The target is an SLBB domain-containing protein from Pseudomonadota.

Target sequence: LGELRTMQVFVMGDAYKPGAYTVSALTTISQAIYYSGGFSESGALRDIQLKRGGQVIRKLDMYDLLLKGDASTDARLLPDDVVLIGSVRDTVSLDGEINRPAIYEVKPGETYKQVVQMAGG

Starting minibinder: SRLRRLIRFRIESISELIDAIERGASPSELAAIVRRIMREAEGNEDVRNAYEFFAFLLDLISGPGYNPEVFARLLRFIRRRLAEE

A model of the two together, with the target as the first chain:
């Protein structure tokens, strides 16, 4: 019979409620963001860093999950980990056969063709 | 076209969930909606890429600490970033 285990992690940057959170030891990056209330209005879905001991050990791009169906970049947290949510820098609007264009984040060095390809175009 | 169908599927599915939350749907009702959406995505190659995202949402609904206000906020944020409605 195991004991309930919790740990402290930090969600920082452009989170809805940046701060320290007591979470279960099984908590992942994406879950910690959810527990912080999600993203602030300027929060970057594609610029999420996991820092441990002051080092960036993983980057999470939510477009992998959202657009490609790939959850493999999410990871479980360890005590004192910092989830750092960046700010949106660049966006592109997709136009065409839709009534309202979708706005997608663009990383430096990406083209709008590359972003459209990720969206399934 | 295919891009339009994929975008519409995500927007309509997210909107359906938001509407259900606003009407006071229980976690089990929300889970049933998400499972139907996942079956639709699995059976339609045009929208198959949506399957894992809705599976992630199902995990949030079914997991500890589910909060409808936070869940709706996350859904509205994602919808805005994907559709700009």
């Amino acid at each position: 019979l195991g004991e309930l285990r919790t740990m402290q992690v930090f969600v920082m940057g452009d989170a809805y409620k940046p701060g320290a959170y007591t979470v279960s030891a099984l908590t992942t990056i994406s879950q910690a963001i959810y527990y912080s209330g999600g993203f602030s209005e300027s929060g970057a879905l594609r610029d999420i860093q996991l820092k441990r001991g002051g080092q960036v050990i993983r980057k999470l791009d939510m477009y992998d999950l959202l657009l490609k169906g790939d959850a493999s970049t999410d990871a479980r947290l360890l005590p004192d980990d910092v989830v750092l949510i960046g700010s949106v820098r660049d966006t592109v609007s997709l136009d065409g056969e839709i009534n309202r264009p979708a706005i997608y984040e663009v990383k430096p060095g990406e083209t709008y063709k590359q972003v459209v390809q990720m969206a399934g175009g | 076209s295919r891009l339009r169908r994929l975008i519409r599927f995500r927007i309509e599915s997210i909107s359906e969930l938001i509407d259900a939350i606003e009407r006071g749907a229980s976690p089990s009702e929300l889970a049933a909606i998400v499972r139907r959406i996942m079956r639709e995505a699995e059976g339609n190659e045009d929208v198959r890429n949506a399957y894992e995202f809705f599976a992630f949402l199902l995990d949030l609904i079914s997991g500890p600490g589910y909060n409808p206000e936070v869940f709706a906020r996350l859904l509205r944020f994602i919808r805005r970033r994907l559709a700009e409605e």

Every structure here is a computed model, and every gain or loss of binding is a prediction rather than a measurement.

Would the binder bind better or worse after R4Y, F53I and N67Y? Far worse, by prediction. In the starting design, R4 in helix 1 grazes the target's N99, F53 in helix 3 rests on its L66, and the backbone of loop residue N67 hydrogen-bonds to its Y34. The variant cannot be placed reliably on the target, and no single substitution can be blamed.

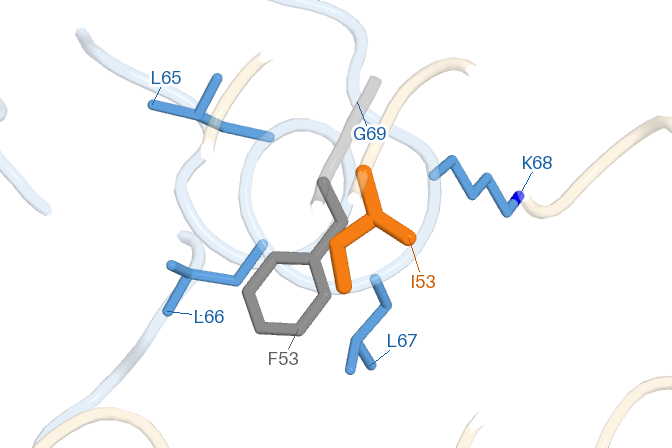
F53I beside target residues L65 to G69, with the old side chain gray, the new one orange and the target blue. In every panel, a dashed line is a polar contact in that particular model; only those that persist from model to model count as bonds in the text.

Is the interaction likely to be reinforced by F53Y? No, it is likely undermined. Either ring lies against the target's L66, so the contacts alone do not explain the loss. Tyrosine's hydroxyl is costly to bury without a partner, which suggests that this leucine surface prefers a wholly nonpolar ring.

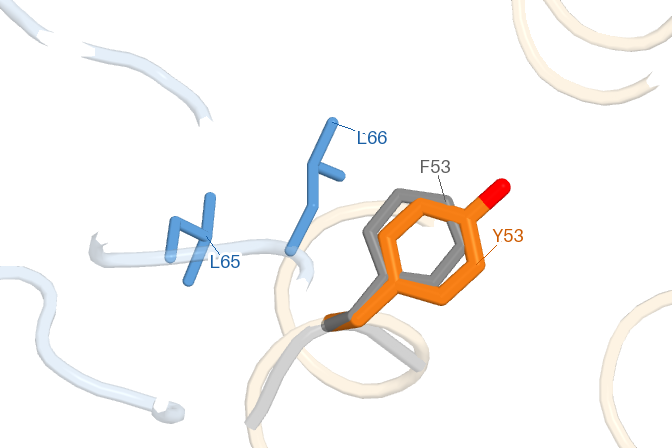
F53Y with the target's L65 and L66.

Is the variant with Y66F, F77H and E84Q going to bind worse? No, it is predicted to bind better and becomes the best design so far. In helix 4, H77 keeps the phenylalanine's contacts with the target's F39 and L45, reaches E41 and G43, and hydrogen-bonds to the G43 backbone, a bond the binder's R81 gives up. Histidine plausibly suits this loop by being both flat and polar, though the three substitutions share the credit. Binder positions 66 and 84, both in loops, only brush the target.

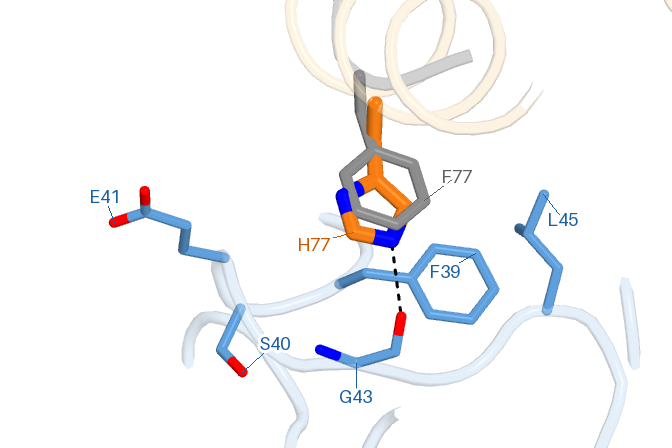
F77H among the target's F39, E41, G43 and L45.

Does P64I strengthen, weaken or preserve binding? It preserves it, by this estimate, and is not kept. The loop proline only skims the target's Y35, and isoleucine finds no lasting contact, so the larger side chain seems to have little to offer.

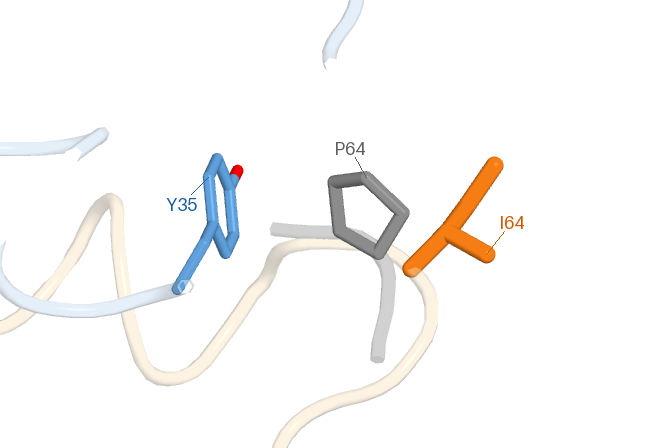
P64I next to the target's Y35.

Which direction does binding move with N67D and F71L? Upward, in the prediction, and both are carried forward. D67 retains the backbone hydrogen bond to the target's Y34, while L71 in helix 4 touches that tyrosine more lightly than phenylalanine does. These contacts do not account for the gain, but a ring at 71 appears dispensable.

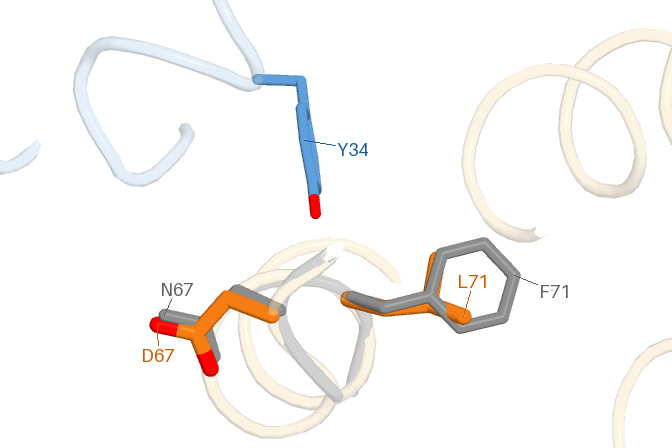
N67D and F71L around the target's Y34.

What is the expected outcome of V70N relative to the best design so far? Binding is likely improved, and the substitution stays. Valine in helix 4 sits against the target's Y34 and G37. Asparagine keeps both contacts and adds hydrogen bonds to the backbone of Y34 and Y35, and the binder's P64 gains a backbone bond to Y35 too. A target helix ends here, and a short amide probably satisfies its exposed backbone groups as valine cannot.

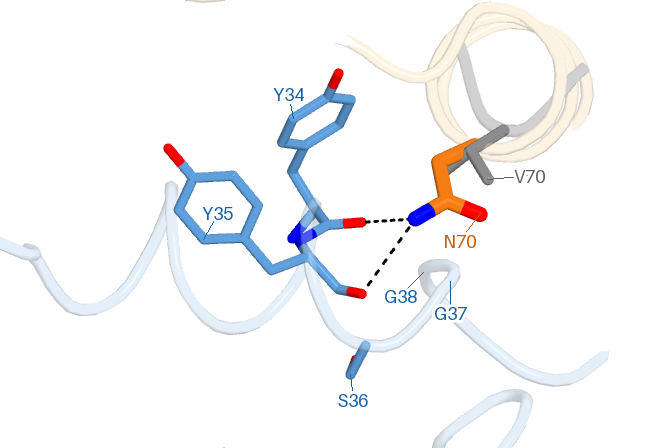
V70N beside target residues Y34 to G38.

Would the binder do better or worse with E52D and N70Q? Far worse, apparently, with no dependable modelled complex. E52 in helix 3, which lies against the target's G69, is shortened by one carbon, and N70, which bonds to the backbone of the target's Y34 and Y35, is lengthened by one. The chemical groups are unchanged, so reach may matter at either site or both.

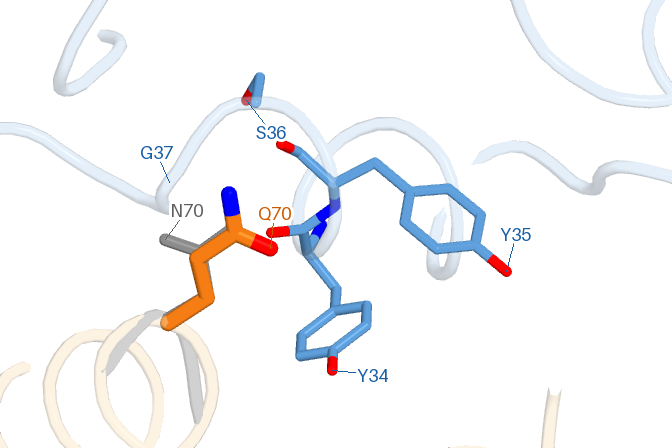
N70Q, laid onto the earlier design's pose, with target residues Y34 to G37.

Is the interaction likely to be reinforced by F66Y? No, it is likely left as is, and F66 remains. Either ring barely reaches the target's Y34 from the binder's loop. Since this reverses Y66F alone, that substitution probably contributed little to the earlier gain.

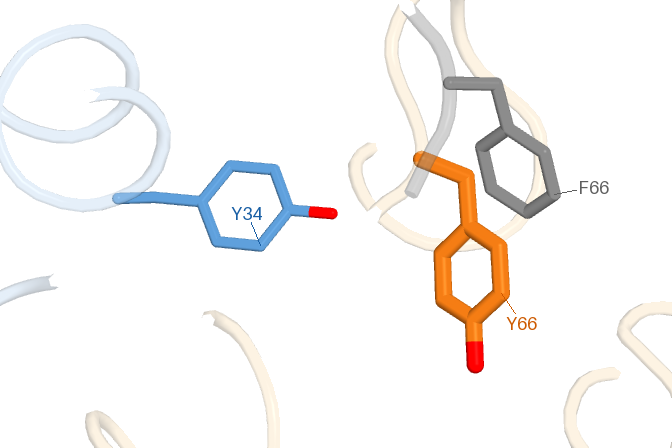
F66Y near the target's Y34.

Is the variant with N44D, R48E and Q84E going to bind worse? No, about equally by prediction, and it is set aside. Loop residues 44 and 84 and helix 3 residue 48 have no persistent target contact before or after, which probably explains why the added negative charge matters so little.

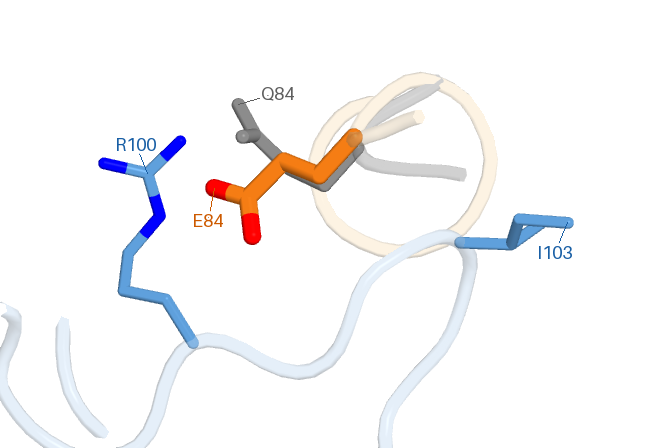
Q84E near the target's R100 and I103, with the old binder laid onto the new pose.

Does L71S strengthen, weaken or preserve binding? It weakens it greatly, by this estimate, so L71 stays. Serine trades a light touch on the target's Y34 for a hydrogen bond to it, but the interface shifts. The binder's helix 1 gains contacts, while P64 loses the target's Y35, I78 loses L45 and R81 loses V88. Leucine, like phenylalanine before it, may supply hydrophobic bulk that holds the binder's helices in position.

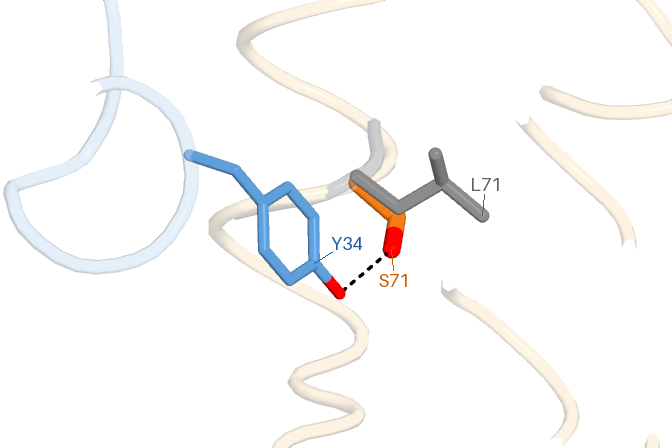
L71S with the target's Y34, the old binder laid onto the new pose.

Which direction does binding move with F53D and F56I? Sharply downward in the model, which yields no trustworthy placement. In the best design so far, these helix 3 rings cover the target's L65 and L66 (from 53) and S30 and L65 (from 56). Putting a charge against leucines and shrinking the neighboring side chain could each spoil this patch.

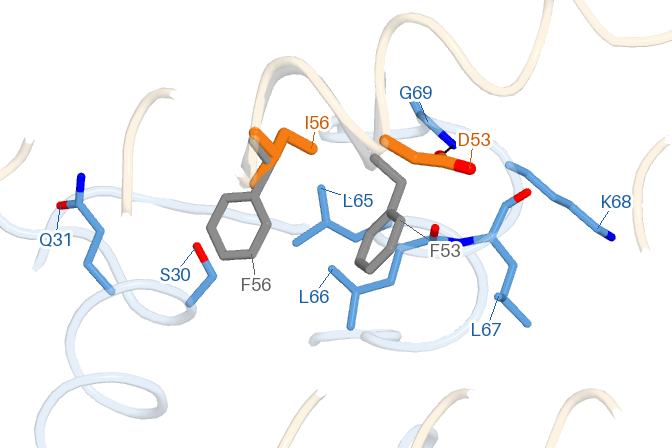
F53D and F56I with the target's S30, Q31 and L65 to G69.

What is the expected outcome of D67K, N70Y and L74I together? Binding is likely impaired. K67 keeps the backbone bond to the target's Y34. Y70 lies against the target's Y34, Y35 and G37 but loses asparagine's hydrogen bonds, and the binder's P64 loses its bond too. In helix 4, I74 leaves the target's F39 for Y34 and G38. The missing bonds are a plausible cause, though not an isolated one.

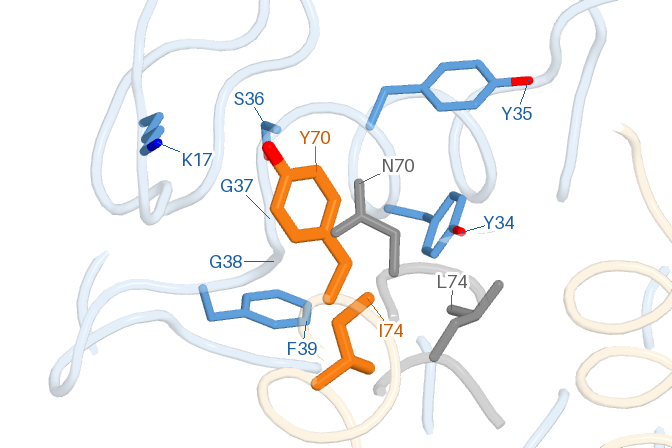
N70Y and L74I beside target residues K17 and Y34 to F39.

Would the binder bind better or worse after E52Y? Worse, according to the prediction. Tyrosine still meets the target's G69, but the binder's nearby N49 loses its hydrogen bonds to the backbone of the target's L67 and G69. Glutamate's particular size and charge may let helix 3 settle where those bonds can form.

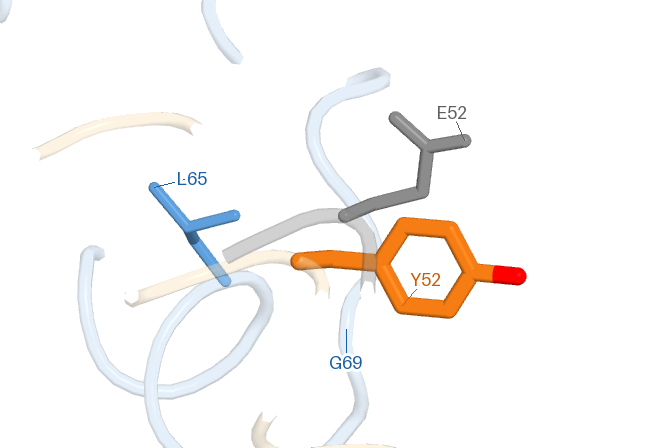
E52Y with the target's L65 and G69.

Is the interaction likely to be reinforced by E52A and L60P? No, it is likely badly undermined, and no convincing complex emerges. The pair removes the helix 3 side chains that rest on the target's G69 and Y34, respectively. Proline also tends to break helices, but its effect cannot be separated from the loss of glutamate.

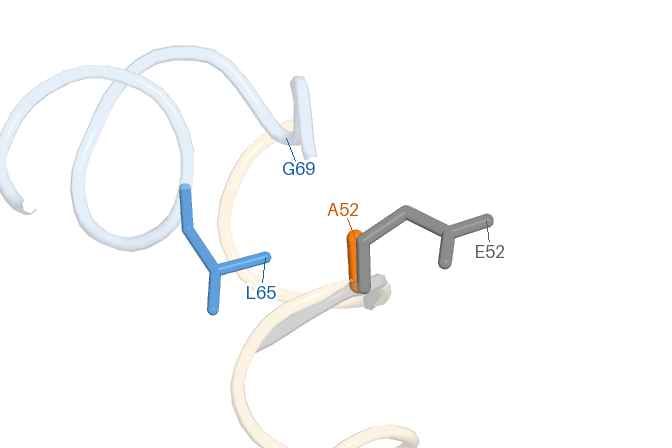
E52A, laid onto the earlier design's pose, with the target's L65 and G69.

Is the variant with E52R, D67N and R81H going to bind worse? Yes, it is predicted to. R52 reverses a charge and touches the target's L65 as well as G69, while N67 keeps the bond to its Y34. In helix 4, H81 stays on the target's L45 and hydrogen-bonds to E105, but gives up arginine's contact with V88 and bond to the E41 backbone. The binder's I78 also leaves L45. Which substitution costs most is unresolved.

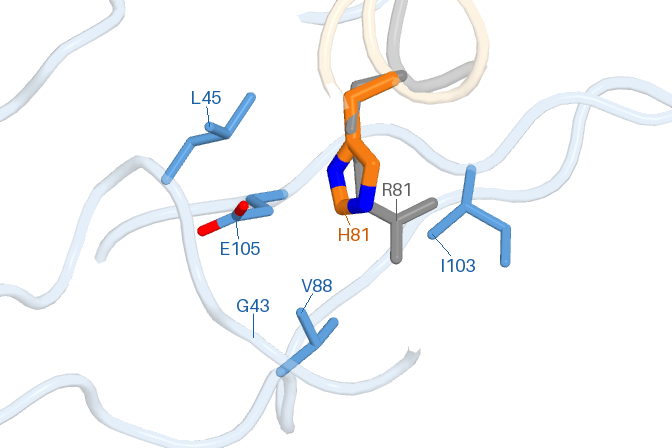
R81H among the target's L45, V88 and E105, with the old binder laid onto the new pose.

Does R10L strengthen, weaken or preserve binding? It strengthens it, by this estimate, and joins the best design so far. From helix 1, arginine lies on the target's L66 and L67 and hydrogen-bonds to their backbone, whereas leucine hardly reaches them. However, the binder's L6 and N49 now press on L67, and its L60 on the target's Q31. Removing a long, charged side chain may let its neighbors fit more closely, outweighing the lost bonds.

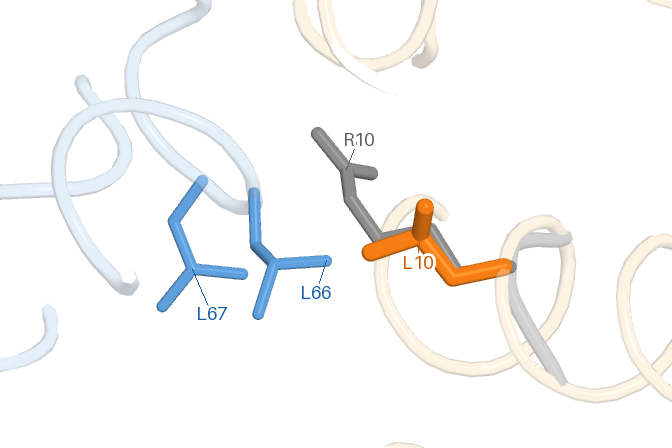
R10L with the target's L66 and L67, the old binder laid onto the new pose.

Which direction does binding move with L3I and L82K? Downward, by prediction, so neither is kept. In helix 1, residue 3 slips from the target's V116 and A119 to G120. In helix 4, residue 82 trades a faint contact with the target's I103 for one with Y63, and the binder's Q84 loses the target's A102. Poorer hydrophobic fit at either position could be responsible.

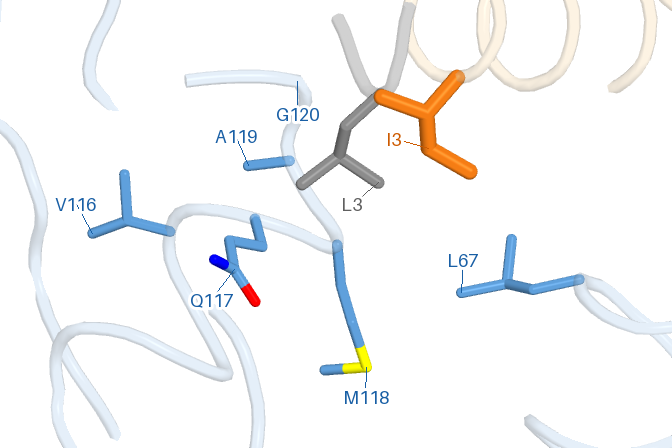
L3I with the target's L67 and V116 to G120.

The best design overall carries R10L, Y66F, N67D, V70N, F71L, F77H and E84Q. It has a confidently modelled interface and is predicted to bind far better than the start.

Final sequence: SRLRRLIRFLIESISELIDAIERGASPSELAAIVRRIMREAEGNEDVRNAYEFFAFLLDLISGPGFDPENLARLLRHIRRRLAQE

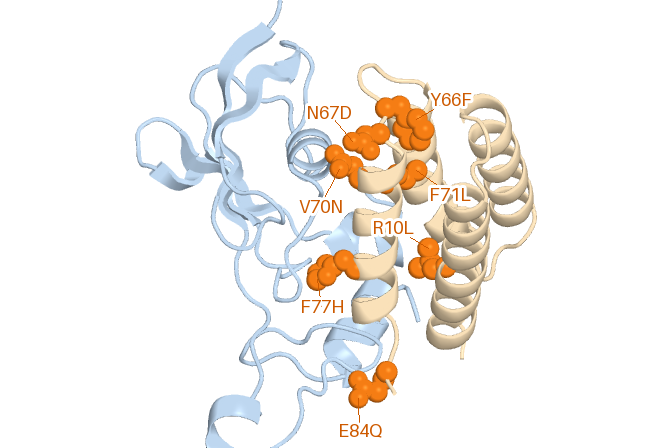
The final complex, with the target pale blue, the binder pale orange and side chains that differ from the start as orange spheres.

What does this target want from a binder? The predictions favor nonpolar packing over the target's L65, L66 and L67, supplied by the binder's F53, F56, I78 and L6, with leucine rather than arginine at 10. The binder's L60 and L74 cover the target's Y34 and F39, and L3 covers its V116 and A119.

Around these patches, the predictions favor polar groups that reach the target's backbone. The clearest case is the binder's N70 at Y34 and Y35. The final model also pairs the binder's N49 with L67 and G69, R73 with G37, and H77 with G43.

They favor keeping glutamate at 52 and a hydrophobic side chain at 71, and avoiding polar groups at 53. Longer side chains at 70 and proline in helix 3 also look risky, though these are seen only in combination. Binder positions 44, 48, 64, 66 and 84 appear tolerant. An extra hydrogen bond seems to help only when the surrounding fit survives.